Scientist: The target is the HPt domain-containing protein from Nonlabens, possibly just one domain of it: MSKNDILELEQLRESFGDDPETFVAVLEMFMQEVPMDYDDLISKMGQEDYYASGLLAHKVKSSYRMLGMEKETLLLQEIEDRAKRKENTHEIPVLFKQFQDGYEEGLKLIMRTIKHLKKKI

The starting nanobody, numbered sequentially along its chain, is: QVQLVESGGGLVRTGGSLRLSCAASGSISKRYILKWYRQAPGLQREWIATIVSTGLPHYASSVEGRFTGSRENEETVYLYLNNLEPEDTAVYYCEVIDLDSSRRYWGQGTQVTVSS

In silico complex, binder last:
């Protein structure tokens, strides 16, 4: 992934129209909310509290889906499903590790996208 | 159903101040974006401010430092208009974007007229 890439905006455009000011607001709300939920998720995963982890995965998933970040959305969906059904829960830490591996680069991508969009407002 | 009502417009002299409000009735998500726009006769609608359900407001450069947005409660947002000039004369509108449904709602607008 290039350090100059920005987020693909197609999902945001579909949901909100071609409205860069709204895109910035949504992305900034993501940056305010998701890191706190991510820290909670790490804590619950460390406690092996997969019920609470599933609830947090559901919440965080909605934020990634809104941005059209499909890989992250699918990983969080897989965690949520296993937690809810109490099936194959041994896979939850593996799925979470895959999510964690891309997390910081995802935040950098979002921050670059905010910068890019603010130049156009 | 969500209904938005702007109020607080009126006639004011140059240098004066007004407080606009946008009040929502009905059920909106706890996650929303509220935007203020204005439209002067014969001109395109201009974005002027954004108030988020969480986070700091943002302003267009044309009004920054003079206009201040604040959230009063879950249903009401204010826009304080200070140091008004004749070019601020416009109909002021609020728009709410419900982030859970992606639905947009508009008010009918409130007229602000700034005289010399």

Colleague: Every structure and outcome here is a computed prediction, and none comes from an experiment.

Scientist: What does R31S/L99R/R104P do to the starting design?

Colleague: The modelled interface deteriorates sharply, and the binder has no reliable placement. In the parent, Arg31 in CDR1 forms a salt bridge with target Glu33. In CDR3, Leu99 rests against target Phe16 and Met29, while Arg104 pairs with target Asp19 and hydrogen-bonds to the Phe16 backbone. All that chemistry changes at once, so no single substitution can be blamed.

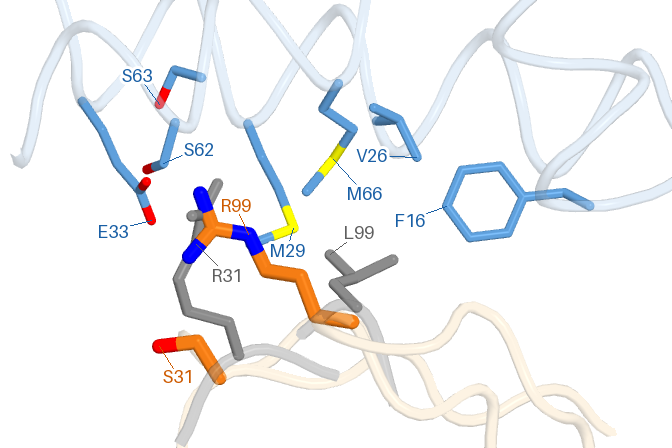
L99R and R31S laid onto the parent's pose near target Phe16, Met29 and Glu33, with old side chains gray, new ones orange and target residues blue. Each close-up shows one of several predicted models, with close polar atoms joined by dashes; a bond that most other predictions lack is treated as absent in the text.

Scientist: With the starting design still the parent, what about I33T/G55T/H58Y?

Colleague: It is less likely to bind, by the model. Binder Thr33 meets target Ala25 as isoleucine does. In CDR2, Thr55 reaches target Glu28, but Tyr58 trades histidine's hydrogen bond with Glu28 for one to the Glu21 backbone. Binder Thr54 also loses its bond to target Glu33. These losses may outweigh the new contacts.

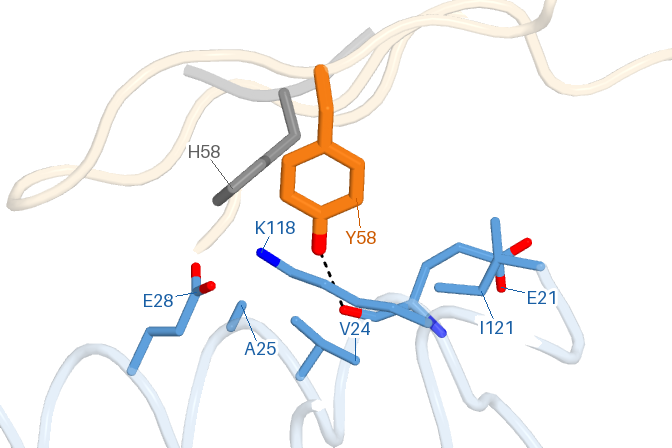
H58Y beside target Glu21, Ala25 and Glu28.

Scientist: And R31N alone?

Colleague: The modelled interface deteriorates. Arginine's salt bridge to target Glu33 disappears, and asparagine only grazes target Met29. A short, neutral side chain probably cannot replace a long, positive one facing a carboxylate.

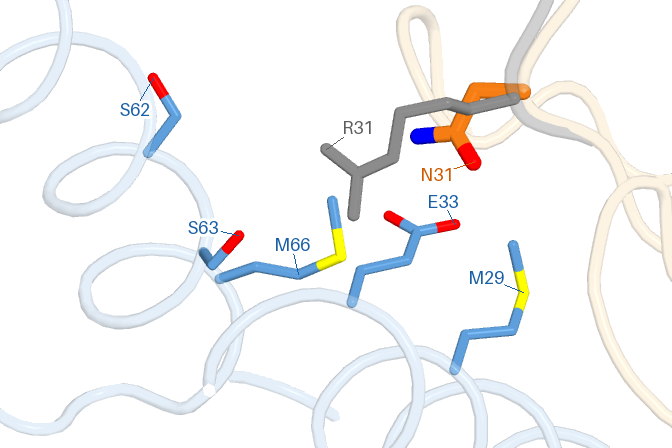
R31N near target Met29 and Glu33.

Scientist: How does T54M/L99R/R104I fare?

Colleague: By the model, it is much less likely to bind, and its position on the target is uncertain. Methionine lacks the hydroxyl that binder Thr54 offers target Glu33, Arg99 brings charge to a greasy patch, and Ile104 cannot pair with target Asp19. Any of these could contribute.

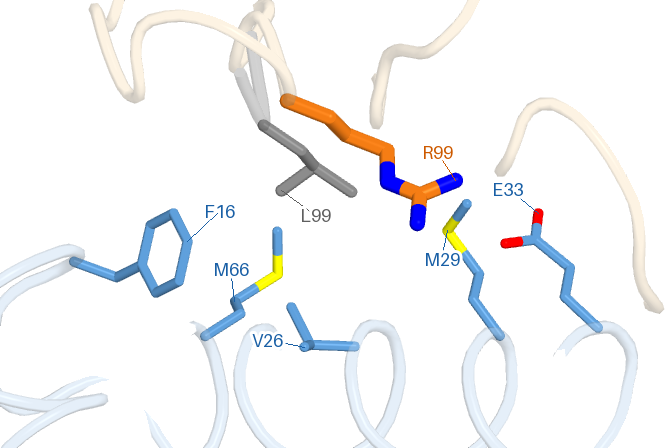
L99R laid onto the parent's pose, with target Phe16, Val26 and Met29.

Scientist: What happens with L99Q?

Colleague: The modelled interface deteriorates. Leucine sits against target Phe16 and Met29, whereas glutamine only brushes Met29 and Met66. Binder Ile33 also leaves target Ala25, and Thr54 shifts from target Glu33 to Gln32. I infer that this patch prefers a hydrophobic partner, which also fits the Arg99 variants.

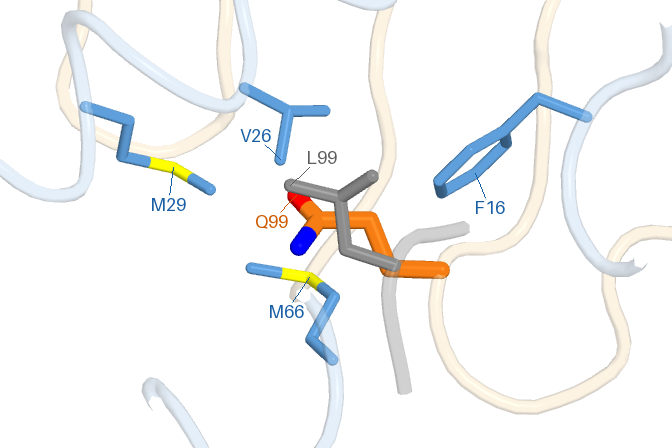
L99Q among target Phe16, Val26, Met29 and Met66.

Scientist: What about S102W, in CDR3?

Colleague: That makes the design far less likely to bind, by the model, with no dependable arrangement of the complex. The parent's serine has only light contact with target Ser15 and Phe16. Tryptophan may be too large there or may disturb the loop, though the contacts cannot tell us which.

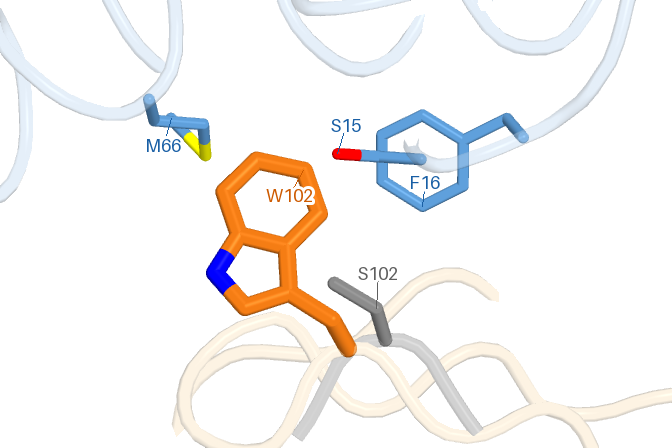
S102W near target Ser15, Phe16 and Met66.

Scientist: And T54F, in CDR2?

Colleague: The modelled interface deteriorates. Threonine hydrogen-bonds to target Glu33, while phenylalanine merely lies against it. The ring fills space but has no donor for the carboxylate, which suggests that polar chemistry matters more here than bulk.

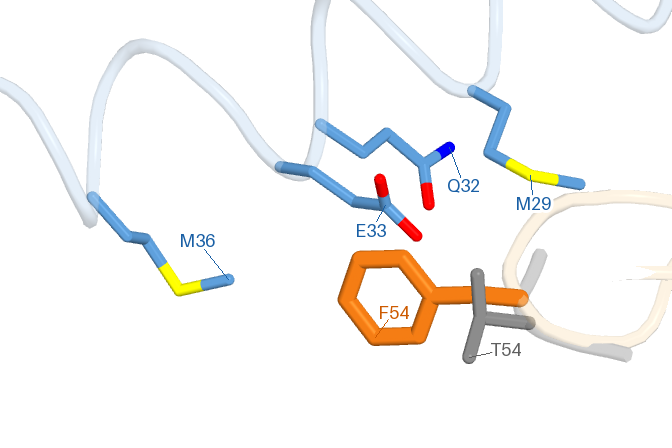
T54F beside target Met29, Gln32 and Glu33.

Scientist: What comes of K35Y, in CDR1?

Colleague: A large deterioration of the modelled interface, leaving no trustworthy pose. The parent's Lys35 forms salt bridges with target Asp19 and Glu21 and a hydrogen bond with Thr22. Tyrosine is neutral and bulky, so it probably suits this acidic site in neither charge nor shape.

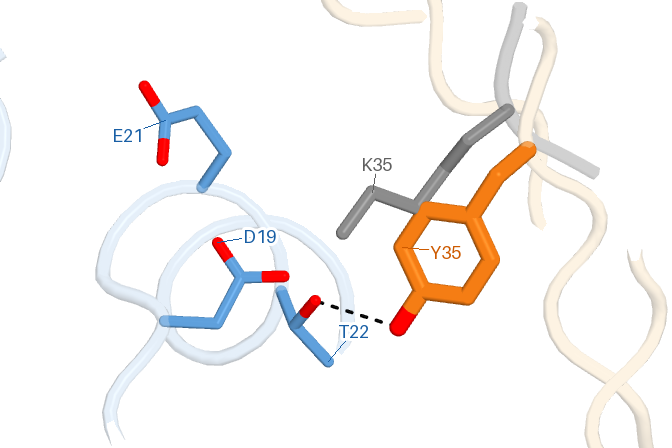
K35Y with target Asp19, Glu21 and Thr22.

Scientist: And K35R at the same position?

Colleague: The model makes it less likely to bind. Arginine keeps the links to target Asp19 and Thr22 but loses Glu21. Framework Trp47 also loses target Glu21, and binder His58 its bond to Glu28. Charge alone seems insufficient, and the broader guanidinium may fit less well than lysine's compact amine.

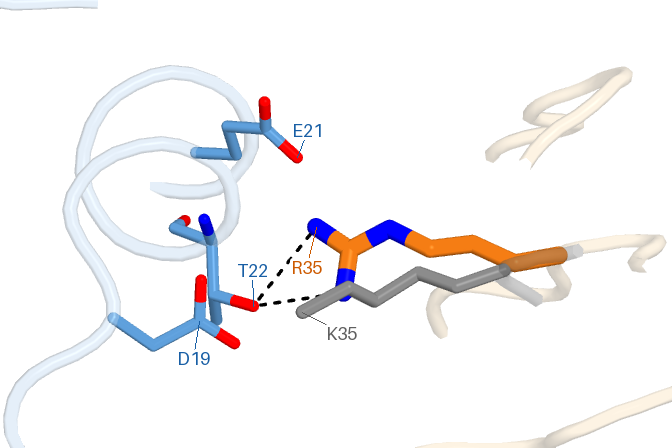
R35 in the K35R substitution, with target Asp19, Glu21 and Thr22.

Scientist: What does T50Y/S53M/R104Y give?

Colleague: The modelled interface deteriorates severely, and the binder finds no convincing position. In the parent's CDR2, Thr50 skims target Glu21 and Ala25, and Ser53 skims Met29. Larger residues might crowd that helix, while Tyr104 gives up the charge facing target Asp19. This step cannot separate those effects.

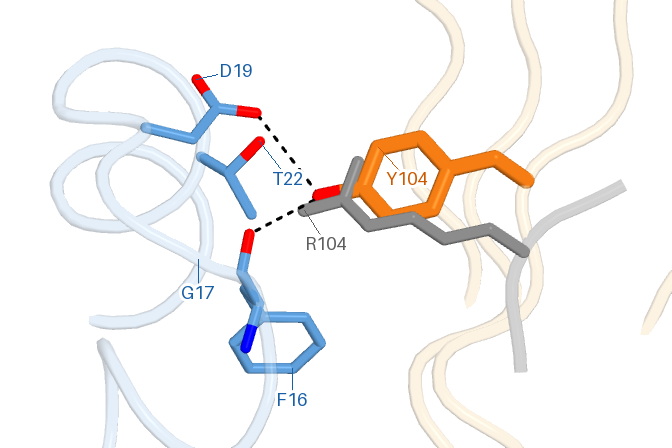
R104Y near target Phe16, Gly17, Asp19 and Thr22.

Scientist: What about R104I by itself?

Colleague: It is less likely to bind, by the model. Isoleucine makes no consistent contact with the target, so both the Asp19 salt bridge and the Phe16 backbone hydrogen bond go. Arginine's reach, charge and donors appear useful here. The drop is smaller than with T54M/L99R/R104I, implying that the other substitutions add to that loss.

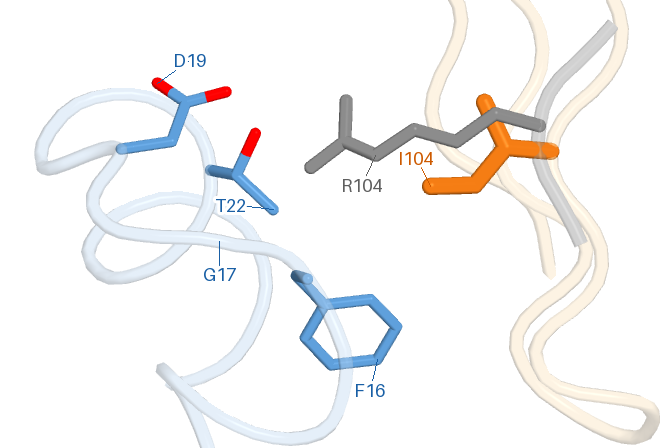
R104I near target Phe16, Gly17, Asp19 and Thr22.

Scientist: How does R31L turn out?

Colleague: Binding becomes much less likely, by the model, and the pose is unresolved. Like asparagine, leucine cannot form arginine's salt bridge with target Glu33. A purely hydrophobic group may suit that polar edge even less, but no contacts are available to confirm it.

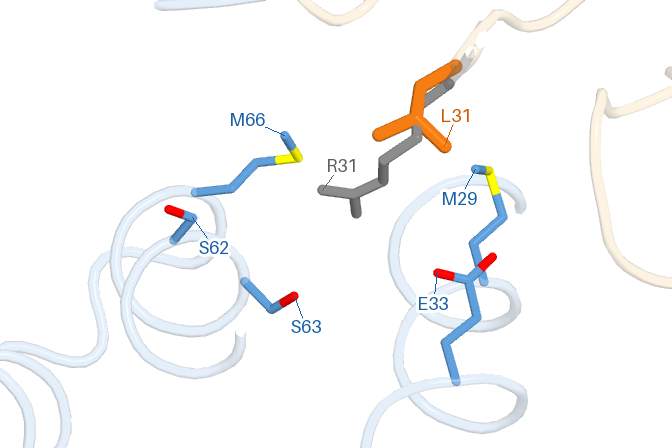
R31L near target Met29, Glu33, Ser62 and Ser63.

Scientist: And T50R?

Colleague: The modelled interface deteriorates. Where threonine makes only glancing contact, arginine presses against target Glu21 and Ala25 and forms salt bridges with Glu21 and Glu28. However, binder His58 loses its bond to Glu28. Arginine may compete with that neighbor, though the contacts do not fully explain the result. Added salt bridges are no guarantee of a better prediction.

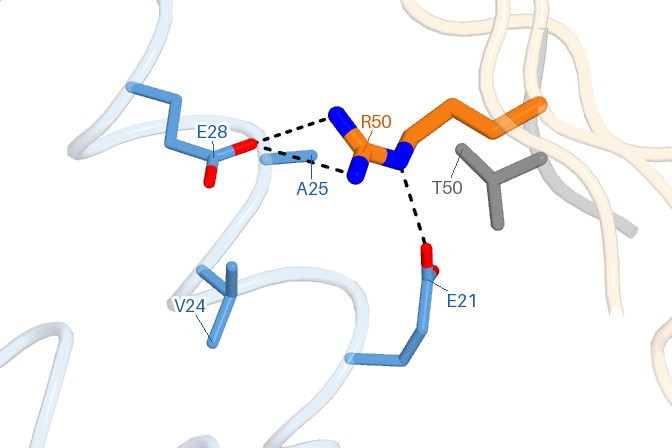
T50R with target Glu21, Ala25 and Glu28.

Scientist: What is the result of K35E/S102T/R104V?

Colleague: The design is less likely to bind, by the model, and it adopts a different pose. Binder Glu35 pairs with target Lys71, Thr102 meets target Glu91 and Leu95, and Val104 meets target Gln98. Reversing one positive charge and removing another plausibly spoils the match with the acidic region around target Asp19.

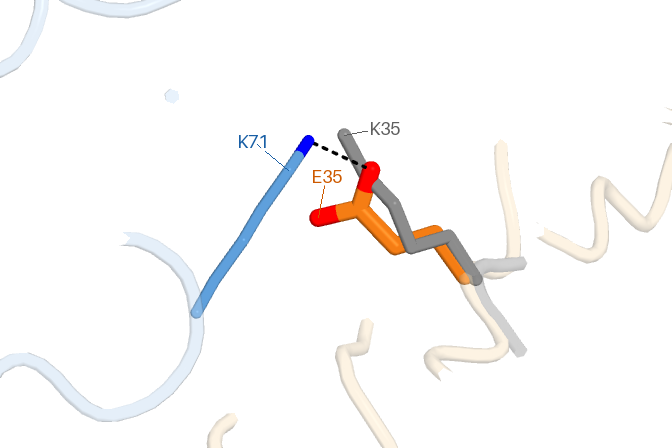
K35E beside target Lys71, with the parent laid onto the new pose.

Scientist: What about G55D/L56V/R104L?

Colleague: The modelled interface deteriorates greatly, with no settled placement. The parent's Gly55 and Leu56 lie just at the edge of target Gln32. Aspartate adds negative charge near an acidic helix and may strain the CDR2 turn, valine shortens the reach, and Leu104 cannot make arginine's polar bonds. Their separate costs are unknown.

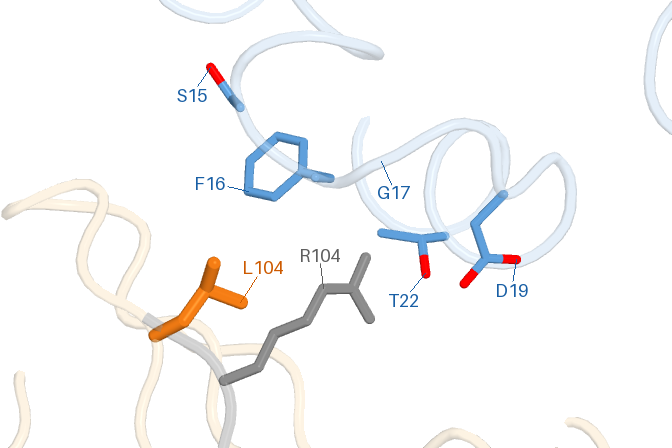
R104L near target Ser15, Phe16 and Asp19.

Scientist: And I33K, in CDR1?

Colleague: By the model, it is far less likely to bind, and no pose is credible. Binder Ile33 covers target Ala25, a small nonpolar spot. Lysine would probably bury a charge there without a partner, even though the wider surface is acidic.

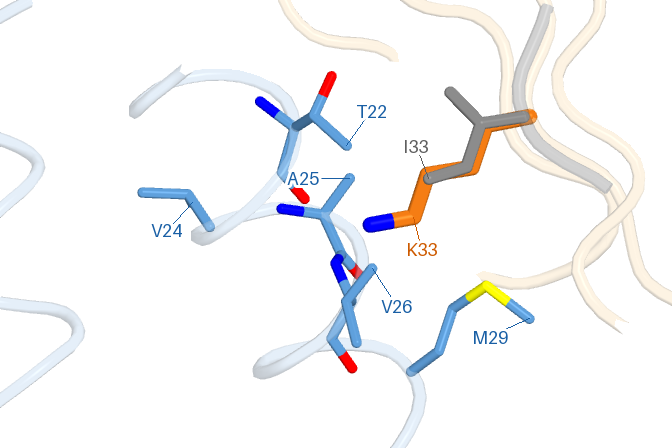
I33K laid onto the parent's pose, with target Thr22, Ala25 and Met29.

Scientist: What does I33V/H58N/I97L do?

Colleague: The modelled interface improves greatly, and this becomes the parent. Binder Val33 retains target Ala25, and Leu97 in CDR3 retains target Phe16 and Thr22. Asn58 keeps histidine's hydrogen bond to target Glu28 and adds one to Lys118, as suits an amide that both donates and accepts. Binder Leu56 now lies against Glu28, and Thr54 moves its hydrogen bond to target Gln32 while still touching Glu33. Subtle reshaping may seat the binder better, but no substitution can take the credit alone.

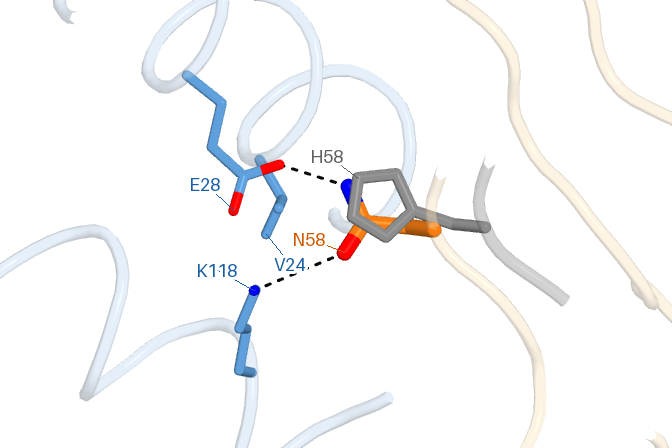
H58N with target Val24, Glu28 and Lys118.

Scientist: On that parent, what about V33I/V52I/R104S?

Colleague: It is less likely to bind, by the model. Binder Ile33 still meets target Ala25, and Ile52 in CDR2 extends from Ala25 to Met29. Ser104 has no lasting contact, dropping arginine's bonds to target Phe16 and Asp19. Nearby, binder Leu97 loses target Thr22, Leu99 loses Val26, and Ser102 loses its bond to the Ser15 backbone. Given R104I, I suspect the missing arginine, though this step does not isolate it.

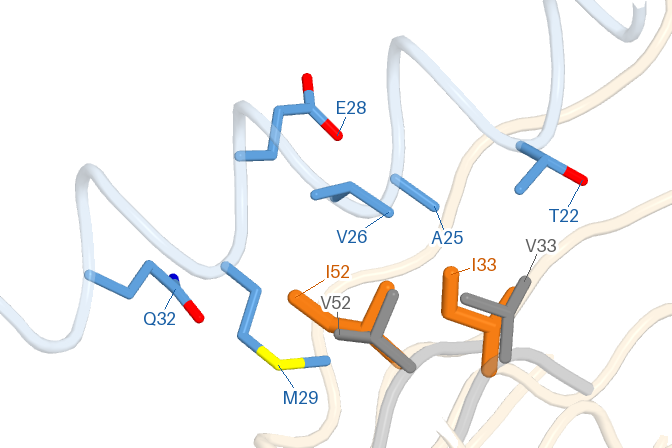
V33I and V52I near target Ala25, Val26 and Met29.

Scientist: And V52T on the same parent?

Colleague: The modelled interface improves, so the substitution is kept. The parent's valine touches target Ala25, while the similarly sized threonine touches both Ala25 and Met29. Binder Leu56 also gains Met29, and Thr54 loses contact with target Glu33. A small adjustment of CDR2 may be responsible. The new hydroxyl shows no hydrogen bond to the target, so the explanation is incomplete.

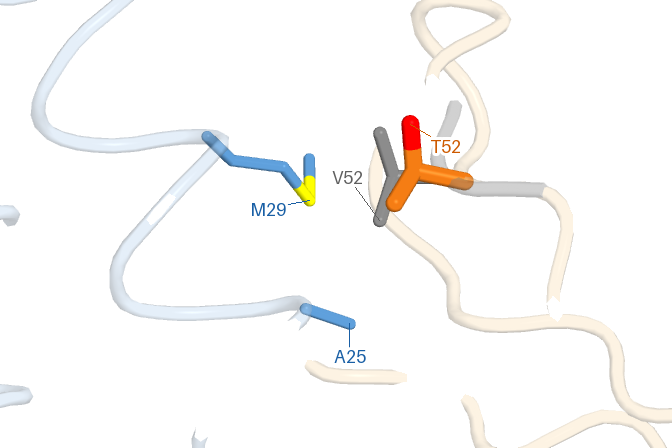
V52T beside target Ala25 and Met29.

Scientist: Which design comes out best overall?

Colleague: The one carrying I33V/V52T/H58N/I97L. By the model, it is far more likely to bind than the starting design, and its interface is predicted with confidence. Its sequence is: QVQLVESGGGLVRTGGSLRLSCAASGSISKRYVLKWYRQAPGLQREWIATITSTGLPNYASSVEGRFTGSRENEETVYLYLNNLEPEDTAVYYCEVLDLDSSRRYWGQGTQVTVSS

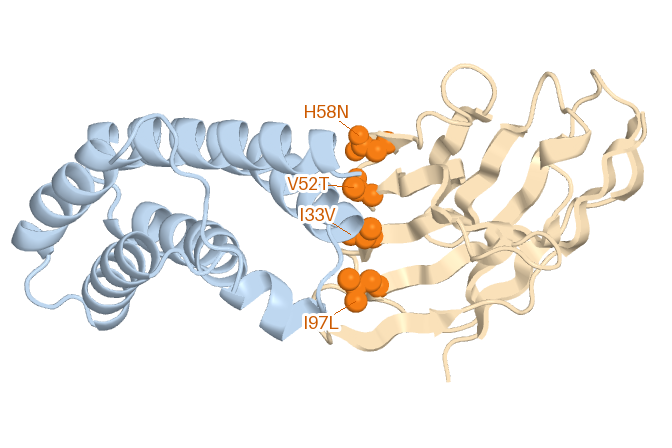
The whole final complex, with the target pale blue, the binder pale orange and side chains that differ from the start as orange spheres.

Scientist: So what does this target want from a binder?

Colleague: The predictions favor a modestly sized hydrophobic center with well-placed polar groups around it. Binder Val33 and Thr52 cover target Ala25, Leu97 and Leu99 cover the patch around target Phe16, and Leu56 lies along target Glu28, Met29 and Gln32. Framework Trp47 rests against target Glu21 and Ile121.

At target Asp19, they favor positive partners, specifically lysine at binder position 35 and arginine at 104. Binder Glu95 also sits near Asp19, a possible repulsion that remains untested. Small hydrogen-bonding residues suit the rim: Thr54 for target Gln32, Asn58 for Glu28 and Lys118, and Ser102 for the Ser15 backbone. Arginine is also preferred at binder position 31 in the starting design, although its salt bridge is not among the final contacts.

The predictions disfavor lysine at binder position 33, polar or charged residues at 99, large rings at 35, 54 or 102, and the loss of Arg104. They also weigh against adding positive charge merely because the target is acidic, since each charge appears to need both a partner and room to reach it.